# Designing a minibinder for a Treponema DUF7723 family protein

The target, a DUF7723 family protein from Treponema: MPQNEIEKIAAEAKFIIAGYSFSLNEENQIRVLNLENPTEAAVLTKDGDLLETTMDDAKLALVQSYYLKNKEFIEE

The starting minibinder, 72 residues long: GPPRYLNEEERREFAADSLESFRSMSGRLRRRAKRIIARQFRERLGEDGAEYERRLLAGDDEEIIAILEALA

Predicted structure:
Amino acid sequence: MPQNEIEKIAAEAKFIIAGYSFSLNEENQIRVLNLENPTEAAVLTKDGDLLETTMDDAKLALVQSYYLKNKEFIEE
Amino acid sequence: GPPRYLNEEERREFAADSLESFRSMSGRLRRRAKRIIARQFRERLGEDGAEYERRLLAGDDEEIIAILEALA
């Protein structure tokens, strides 16, 4: 993934936790990207359920827990 | 409903997570992340939030690390 695309995703993030950006895609789902290693990505529902991922199970569980702790700061 | 702000333990954890984020990145990516992290501080630390946002946005990298380490 090109560096300028990573920078754009970071700039559009709703929050960044532990090096992961959490942003909304065009379908109002949660795009998760490891900013240091952008081959690690996920797409979650607004409720934090998995739609797509390149992460292993342990990393995904961690990322889902980060999202759930922080999702209240997205809600409006 | 009224906004919720982080308690003392949550602030330490959030500062530690932010420090990990900041240290893991460099260059333009770090500058972009800095802006998001600073906004998160404004949104989450209640009366203290605006001052932390100001300090984080104004600081160089070493100052930012020091601020986050002190909070963590």
């Amino acid at each position: 993934m090109p560096q300028n695309e990573i920078e754009k995703i970071a700039a559009e993030a709703k929050f960044i936790i532990a090096g992961y950006s959490f942003s909304l895609n065009e379908e109002n789902q949660i795009r998760v990207l490891n900013l240091e290693n952008p081959t690690e990505a996920a797409v979650l529902t607004k409720d934090g359920d998995l739609l797509e991922t390149t992460m292993d199970d342990a990393k995904l569980a961690l990322v889902q827990s980060y999202y759930l702790k922080n999702k209240e700061f997205i809600e409006e | 409903g009224p906004p919720r702000y982080l308690n003392e333990e949550e602030r330490r954890e959030f500062a530690a997570d932010s420090l990990e984020s900041f240290r893991s990145m460099s260059g333009r990516l770090r500058r972009r992340a800095k802006r998001i992290i600073a906004r998160q501080f404004r949104e989450r630390l209640g009366e203290d939030g605006a001052e932390y946002e100001r300090r984080l946005l104004a600081g160089d990298d070493e100052e930012i690390i020091a601020i986050l380490e002190a909070l963590a």

The site centres on a target strand, Lys14 to Ile17, and the loop residues Ala18 and Gly19, which together offer hydrophobic side chains and backbone groups for hydrogen bonding. One flank holds the target's Ile6, Glu7, Ala10, Ala11 and Leu35, and the other its Lys69, Asn70, Glu72 and Phe73. The binder meets this surface with two helices and nearby loops.

All structures here are computed predictions, and the outcomes are judged from their interfaces rather than measured. Each mutant makes its swaps in the running best binder, initially the starting design, and is compared with it.

## 1. What does Gln40Lys do?

It makes binding far less likely, by the model, and is dropped. Gln40, in the binder's second helix, rests against target Phe15 and hydrogen-bonds to the backbone of target Ile16. The mutant cannot be placed reliably, perhaps because lysine cannot reproduce the amide's hydrogen bonding.

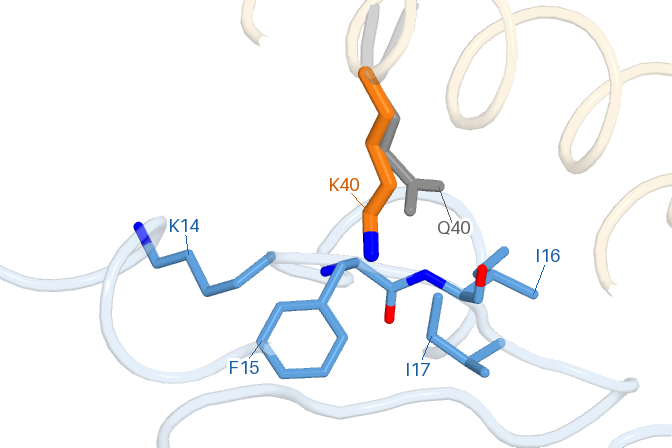
Gln40Lys overlaid on the earlier pose near target Phe15 and Ile16, with the old side chain gray, the new one orange and target residues blue. These views use one predicted model apiece and draw its polar contacts as dashes; a bond that most other predictions lack is treated as absent in the text.

## 2. How do Asp17Ser, Ser24Asp, Leu29Glu and Ile36Thr fare together?

This mutant is far less likely to bind, by the model, and its position is uncertain. Binder Leu29 normally meets target Ile6, Glu7 and Leu35, while binder Ile36 covers target Phe15 and Ile16. Making both polar plausibly spoils hydrophobic contact, though no single swap can be blamed.

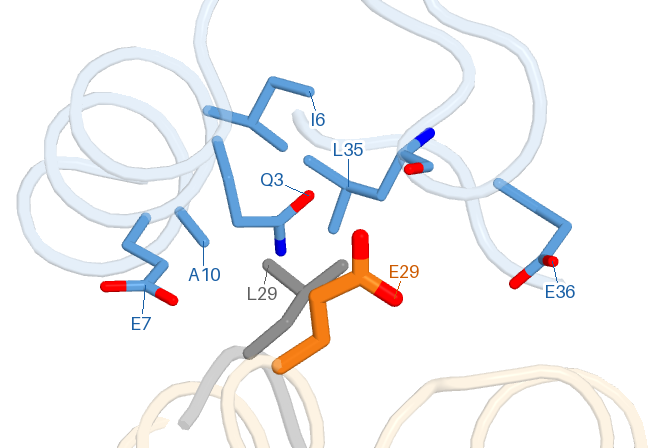
Leu29Glu overlaid on the earlier pose near target Ile6, Glu7 and Leu35.

## 3. What follows from Arg28His?

The modelled chance of binding falls, so arginine stays. In the second helix it lies against target Glu7, and the shorter, mostly neutral histidine probably suits that acid less well. The mutant's own contacts are too uncertain to confirm this.

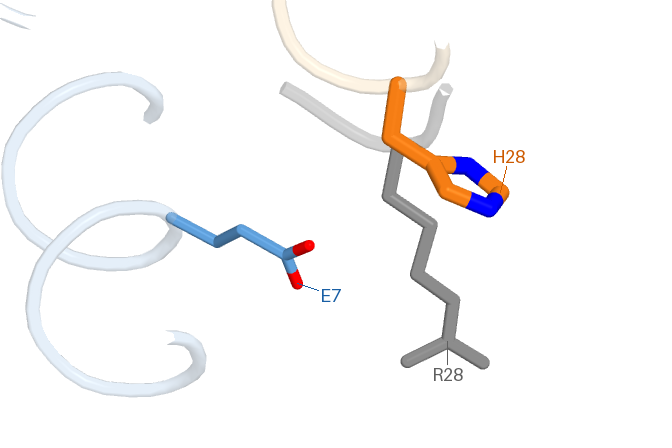
Arg28His beside target Glu7.

## 4. What about Asp17Glu, Met25Lys, Ala33Asp and Ile36Asn?

The model makes this mutant far less likely to bind and finds no dependable placement. Binder Met25 contacts target Leu35, and binder Ala33 and Ile36 sit by target Ile16. Charged or polar replacements may be costly to bury there.

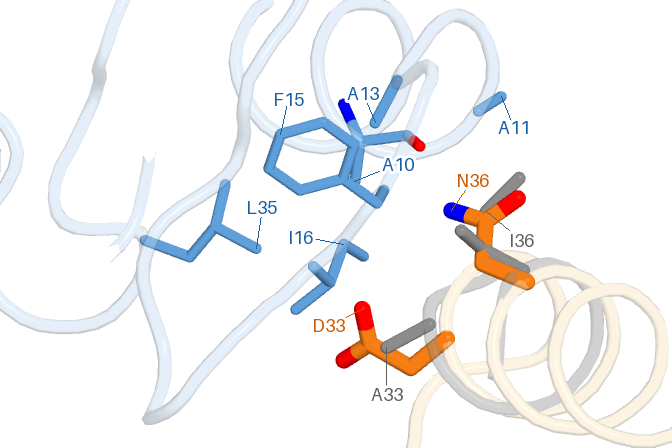
Ile36Asn and Ala33Asp overlaid on the earlier pose near target Phe15 and Ile16.

## 5. What does Asp17Glu do alone?

Binding becomes far more likely, by the model, and this mutant is the new running best. Position 17, in the first helix, keeps its contact with target Ile17 and its backbone-to-backbone hydrogen bond with target Ala18. Glutamate's extra methylene apparently supplies the reach for a new salt bridge to target Lys69. The previous mutant's loss therefore seems to involve its other swaps.

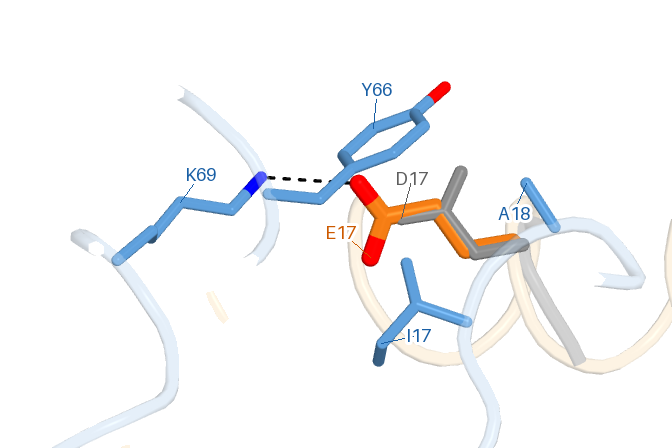
Asp17Glu with target Ile17, Ala18 and Lys69.

## 6. Where do Leu29Met and Arg32His lead?

They give a mutant far less likely to bind, by the model, and are discarded. In the second helix, Met29 adds target Ala10 to leucine's contacts, and His32 settles against target Glu7, Ala10 and Ala11, which arginine only grazes. However, binder Glu17 and Gln40 lose their hydrogen bonds to the target backbone, which may outweigh the added contact.

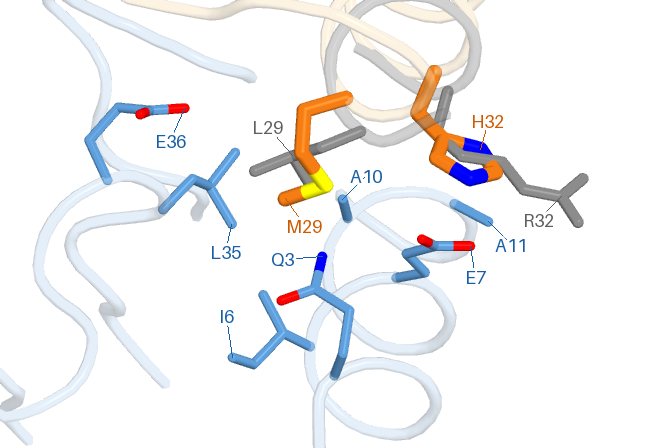
Leu29Met and Arg32His with target Glu7, Ala10, Ala11 and Leu35.

## 7. What comes of Leu6Asp, Glu17Asp, Arg28Lys and Gln40Arg?

By the model, binding is far less likely, with no trustworthy arrangement of the pair. The swaps undo the helpful Glu17, put a charge where binder Leu6 meets target Phe73, and replace both Gln40 and Arg28, which now forms a salt bridge with target Glu7. Any of these could contribute.

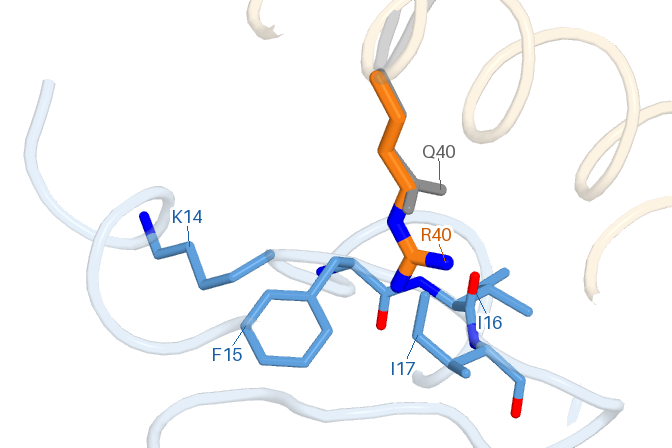
Gln40Arg overlaid on the earlier pose along target Lys14 to Ile17.

## 8. How does Ser26Asn fare?

It lowers the modelled likelihood of binding and is not kept. This binder loop residue merely trades a faint contact with target Glu36 for one with target Gln3. Yet binder Met25 leaves target Leu35 and binder Glu17 loses its backbone hydrogen bond, suggesting that the loop influences how the binder sits.

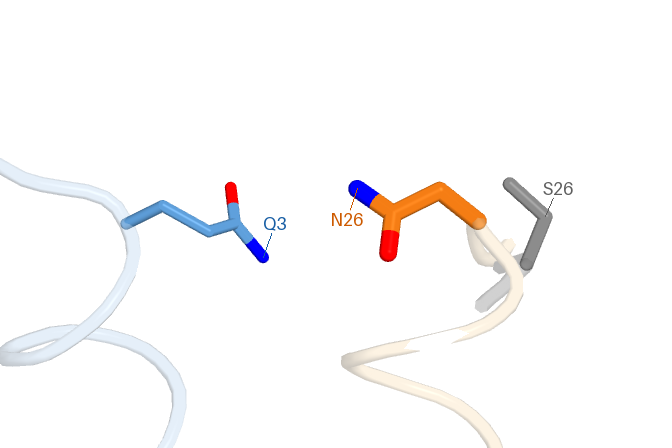
Ser26Asn near target Gln3.

## 9. What is the effect of Arg28Pro?

The mutant is less likely to bind, by the model. Proline still touches target Glu7 but cannot form arginine's salt bridge, and it may distort the second helix. Binder Glu17 also loses its hydrogen bond to target Ala18.

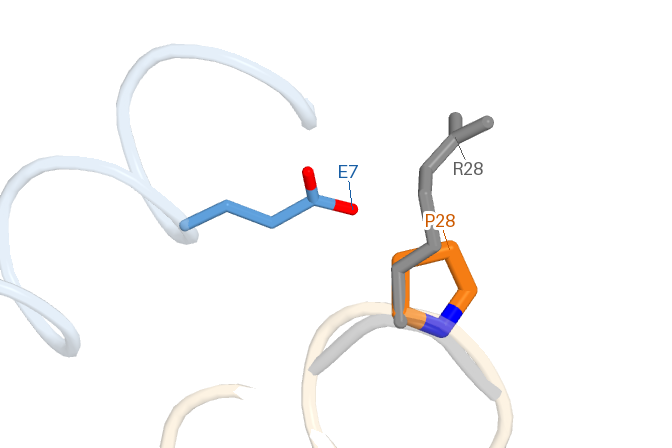
Arg28Pro beside target Glu7.

## 10. What happens with Arg44Met?

Predicted binding becomes far less likely, so the running best stands. Methionine preserves the second helix's contact with target Phe73 but loses arginine's hydrogen bond to target Asn70. Hydrophobic contact alone seems insufficient here.

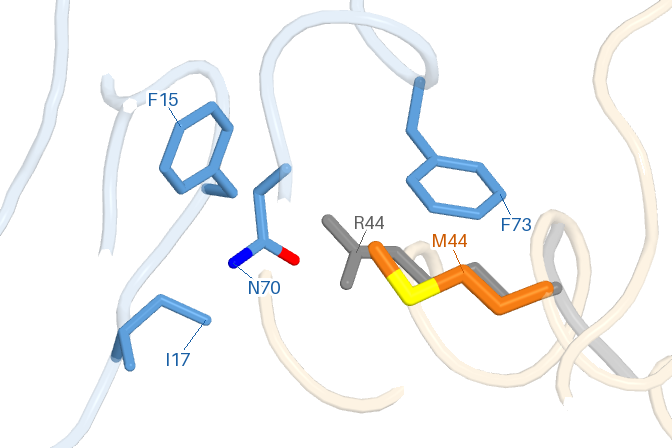
Arg44Met with target Asn70 and Phe73.

## 11. What do Ile36Val and Glu43Gln change?

They make binding more likely, by the model, and both join the running best. Valine retains target Phe15 and Ile16 and also meets target Ala11, as binder Arg32 now does. Gln43 brushes target Glu75, where glutamate has no lasting contact. A closer fit or reduced charge repulsion could explain the gain, but neither swap is tested alone.

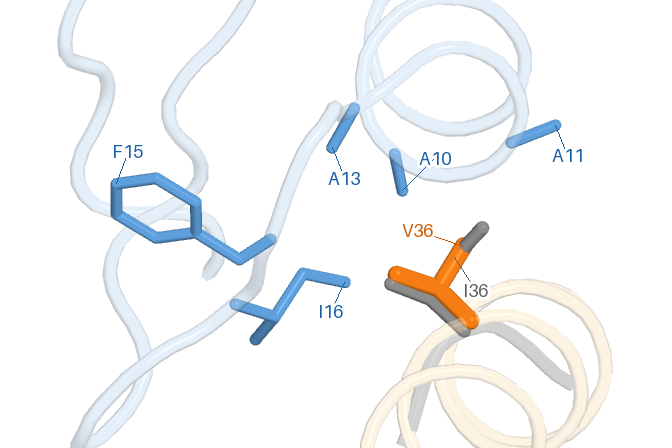
Ile36Val with target Ala11, Phe15 and Ile16.

## 12. How does Ser26Asn behave in this running best?

Again the model makes binding less likely, and serine stays. Asparagine grazes target Gln3 instead of Glu36, while binder Met25 loses target Leu35 and Glu36. Disturbing that neighbour is common to both attempts and is a plausible cause.

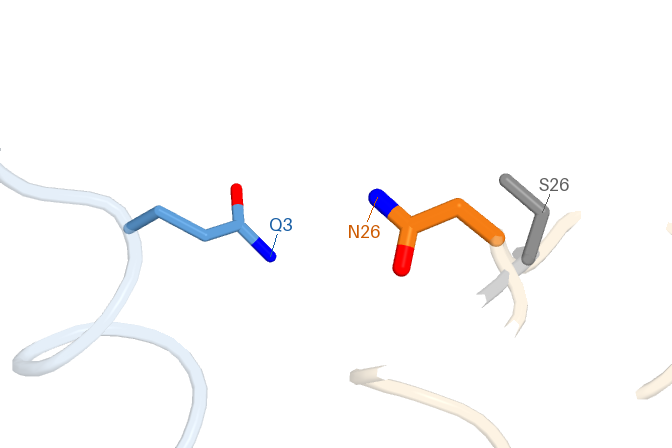
Ser26Asn beside target Gln3.

## 13. What results from Glu17Phe, Ser24Asn, Val36Tyr and Arg39Tyr?

The mutant is far less likely to bind, by the model, and cannot be positioned with confidence. Phenylalanine cannot form the salt bridge to target Lys69, and Tyr36 may crowd the target strand. The binder also gives up Arg39, which hydrogen-bonds to the backbone of target Ala13 and Lys14.

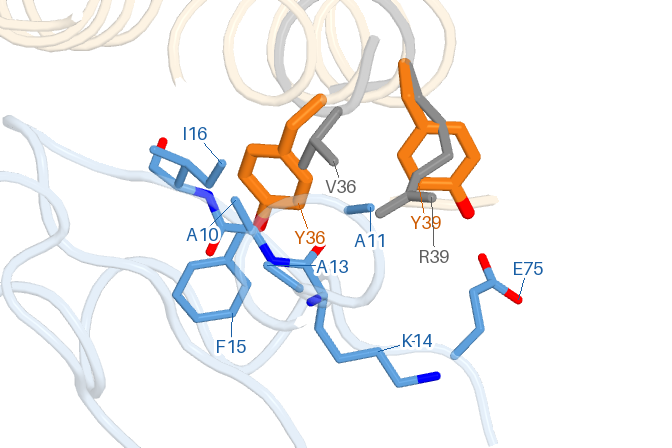
Val36Tyr and Arg39Tyr overlaid on the earlier pose near target Ala13 to Ile16.

## 14. How do Gly1Asn, Glu20Met, Met25Leu and Arg32Val turn out?

Together they raise the modelled likelihood of binding and become the running best. Val32 contacts target Ala10 and Ala11 instead of Glu7 and Ala11, plausibly a good match of small hydrophobic groups. Met20 keeps target Ala18, Leu25 keeps target Leu35 and Glu36, and Asn1 makes no lasting contact. Binder Arg4 also gains target Phe73. The credit belongs to the set.

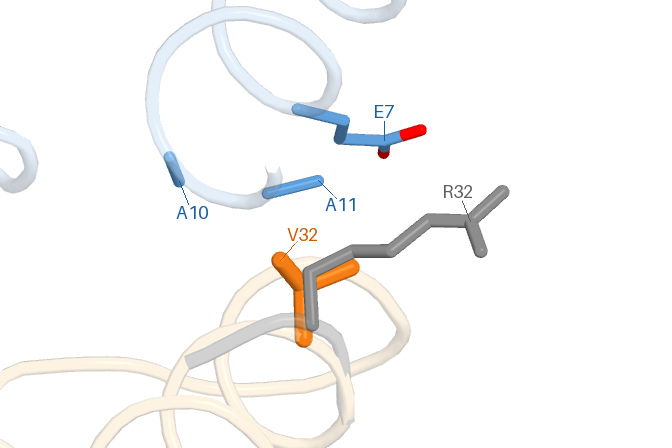
Arg32Val with target Glu7, Ala10 and Ala11.

## 15. What about Arg4Leu, Ser24Ala, Arg39Glu and Gln40Arg?

Binding is far less likely, by the model, and none is kept. Leu4 loses the salt bridge to target Glu72, Glu39 loses hold of the target backbone, and Arg40 bonds to the backbone of target Lys14 instead of Ile16. Binder Phe14 leaves target Ile17, and binder Glu17 loses its backbone bond. New contacts, Ala24 with target Glu36 and Arg40 with target Phe73, apparently cannot compensate.

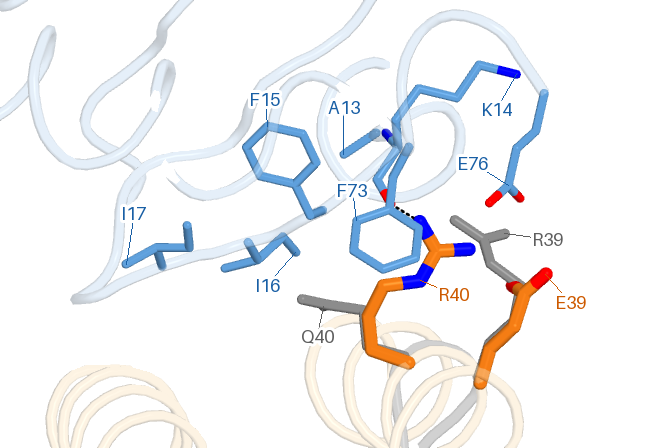
Gln40Arg and Arg39Glu with target Ala13, Lys14, Ile16 and Phe73.

## 16. What do Glu13Trp, Met20Trp, Leu25Met and Arg44Thr do?

The model rates this mutant far less likely to bind. Trp13 spreads over target Ile17, Tyr66 and Lys69, while Trp20 and Met25 retain target Ala18 and Leu35 respectively. But both salt bridges to target Lys69 vanish, along with Glu17's backbone bond and position 44's hydrogen bond to target Asn70. Added bulk seems a poor substitute for these polar links.

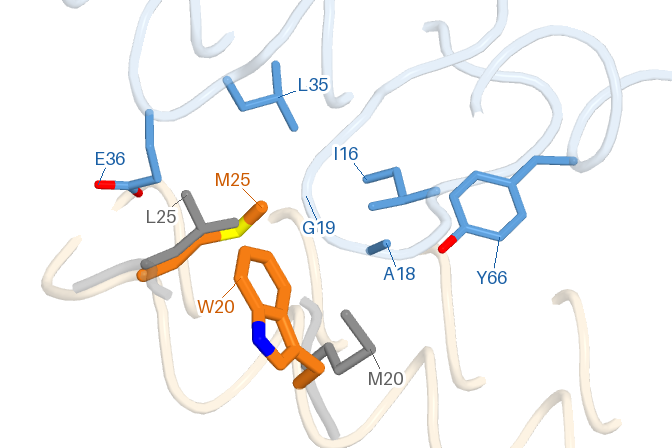
Leu25Met and Met20Trp with target Ala18, Gly19 and Leu35.

## What does this target want from a binder?

The best design overall is mutant 14: NPPRYLNEEERREFAAESLMSFRSLSGRLRRVAKRVIARQFRQRLGEDGAEYERRLLAGDDEEIIAILEALA

It carries Gly1Asn, Asp17Glu, Glu20Met, Met25Leu, Arg32Val, Ile36Val and Glu43Gln. By the model, it is far more likely to bind than the start, and its interface is confidently predicted.

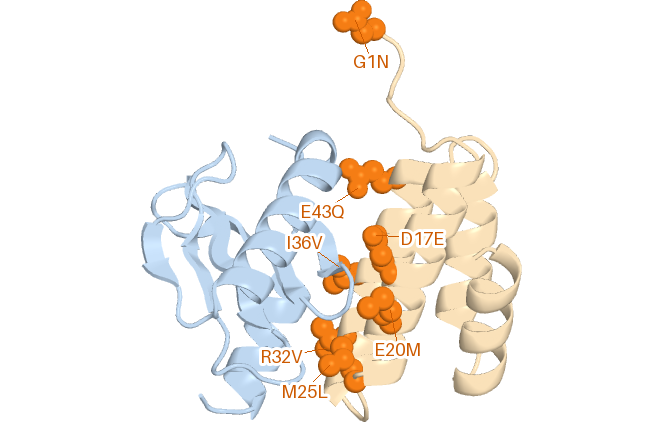
The final complex, with the target pale blue, the binder pale orange and side chains that differ from the start as orange spheres.

The predictions favor a binder that hydrogen-bonds to the target backbone from Ala13 to Gly19, using Ser21, Arg39, Gln40 and the backbone of residue 17. Single swaps support glutamate at 17 to reach target Lys69, glutamine at 40 for the strand, and arginines at 28 and 44 for target Glu7 and Asn70. Binder Glu13 and Arg4 add salt bridges to target Lys69 and Glu72.

Around these links, the predictions favor modest hydrophobic side chains: leucines at 25 and 29 by target Leu35, valine at 32 by target Ala10 and Ala11, and valine at 36 by target Phe15 and Ile16, although this evidence comes from combined swaps. They disfavor combinations with polar or bulky residues at 36, asparagine at 26, and added contact that comes at the expense of hydrogen bonds to the target backbone.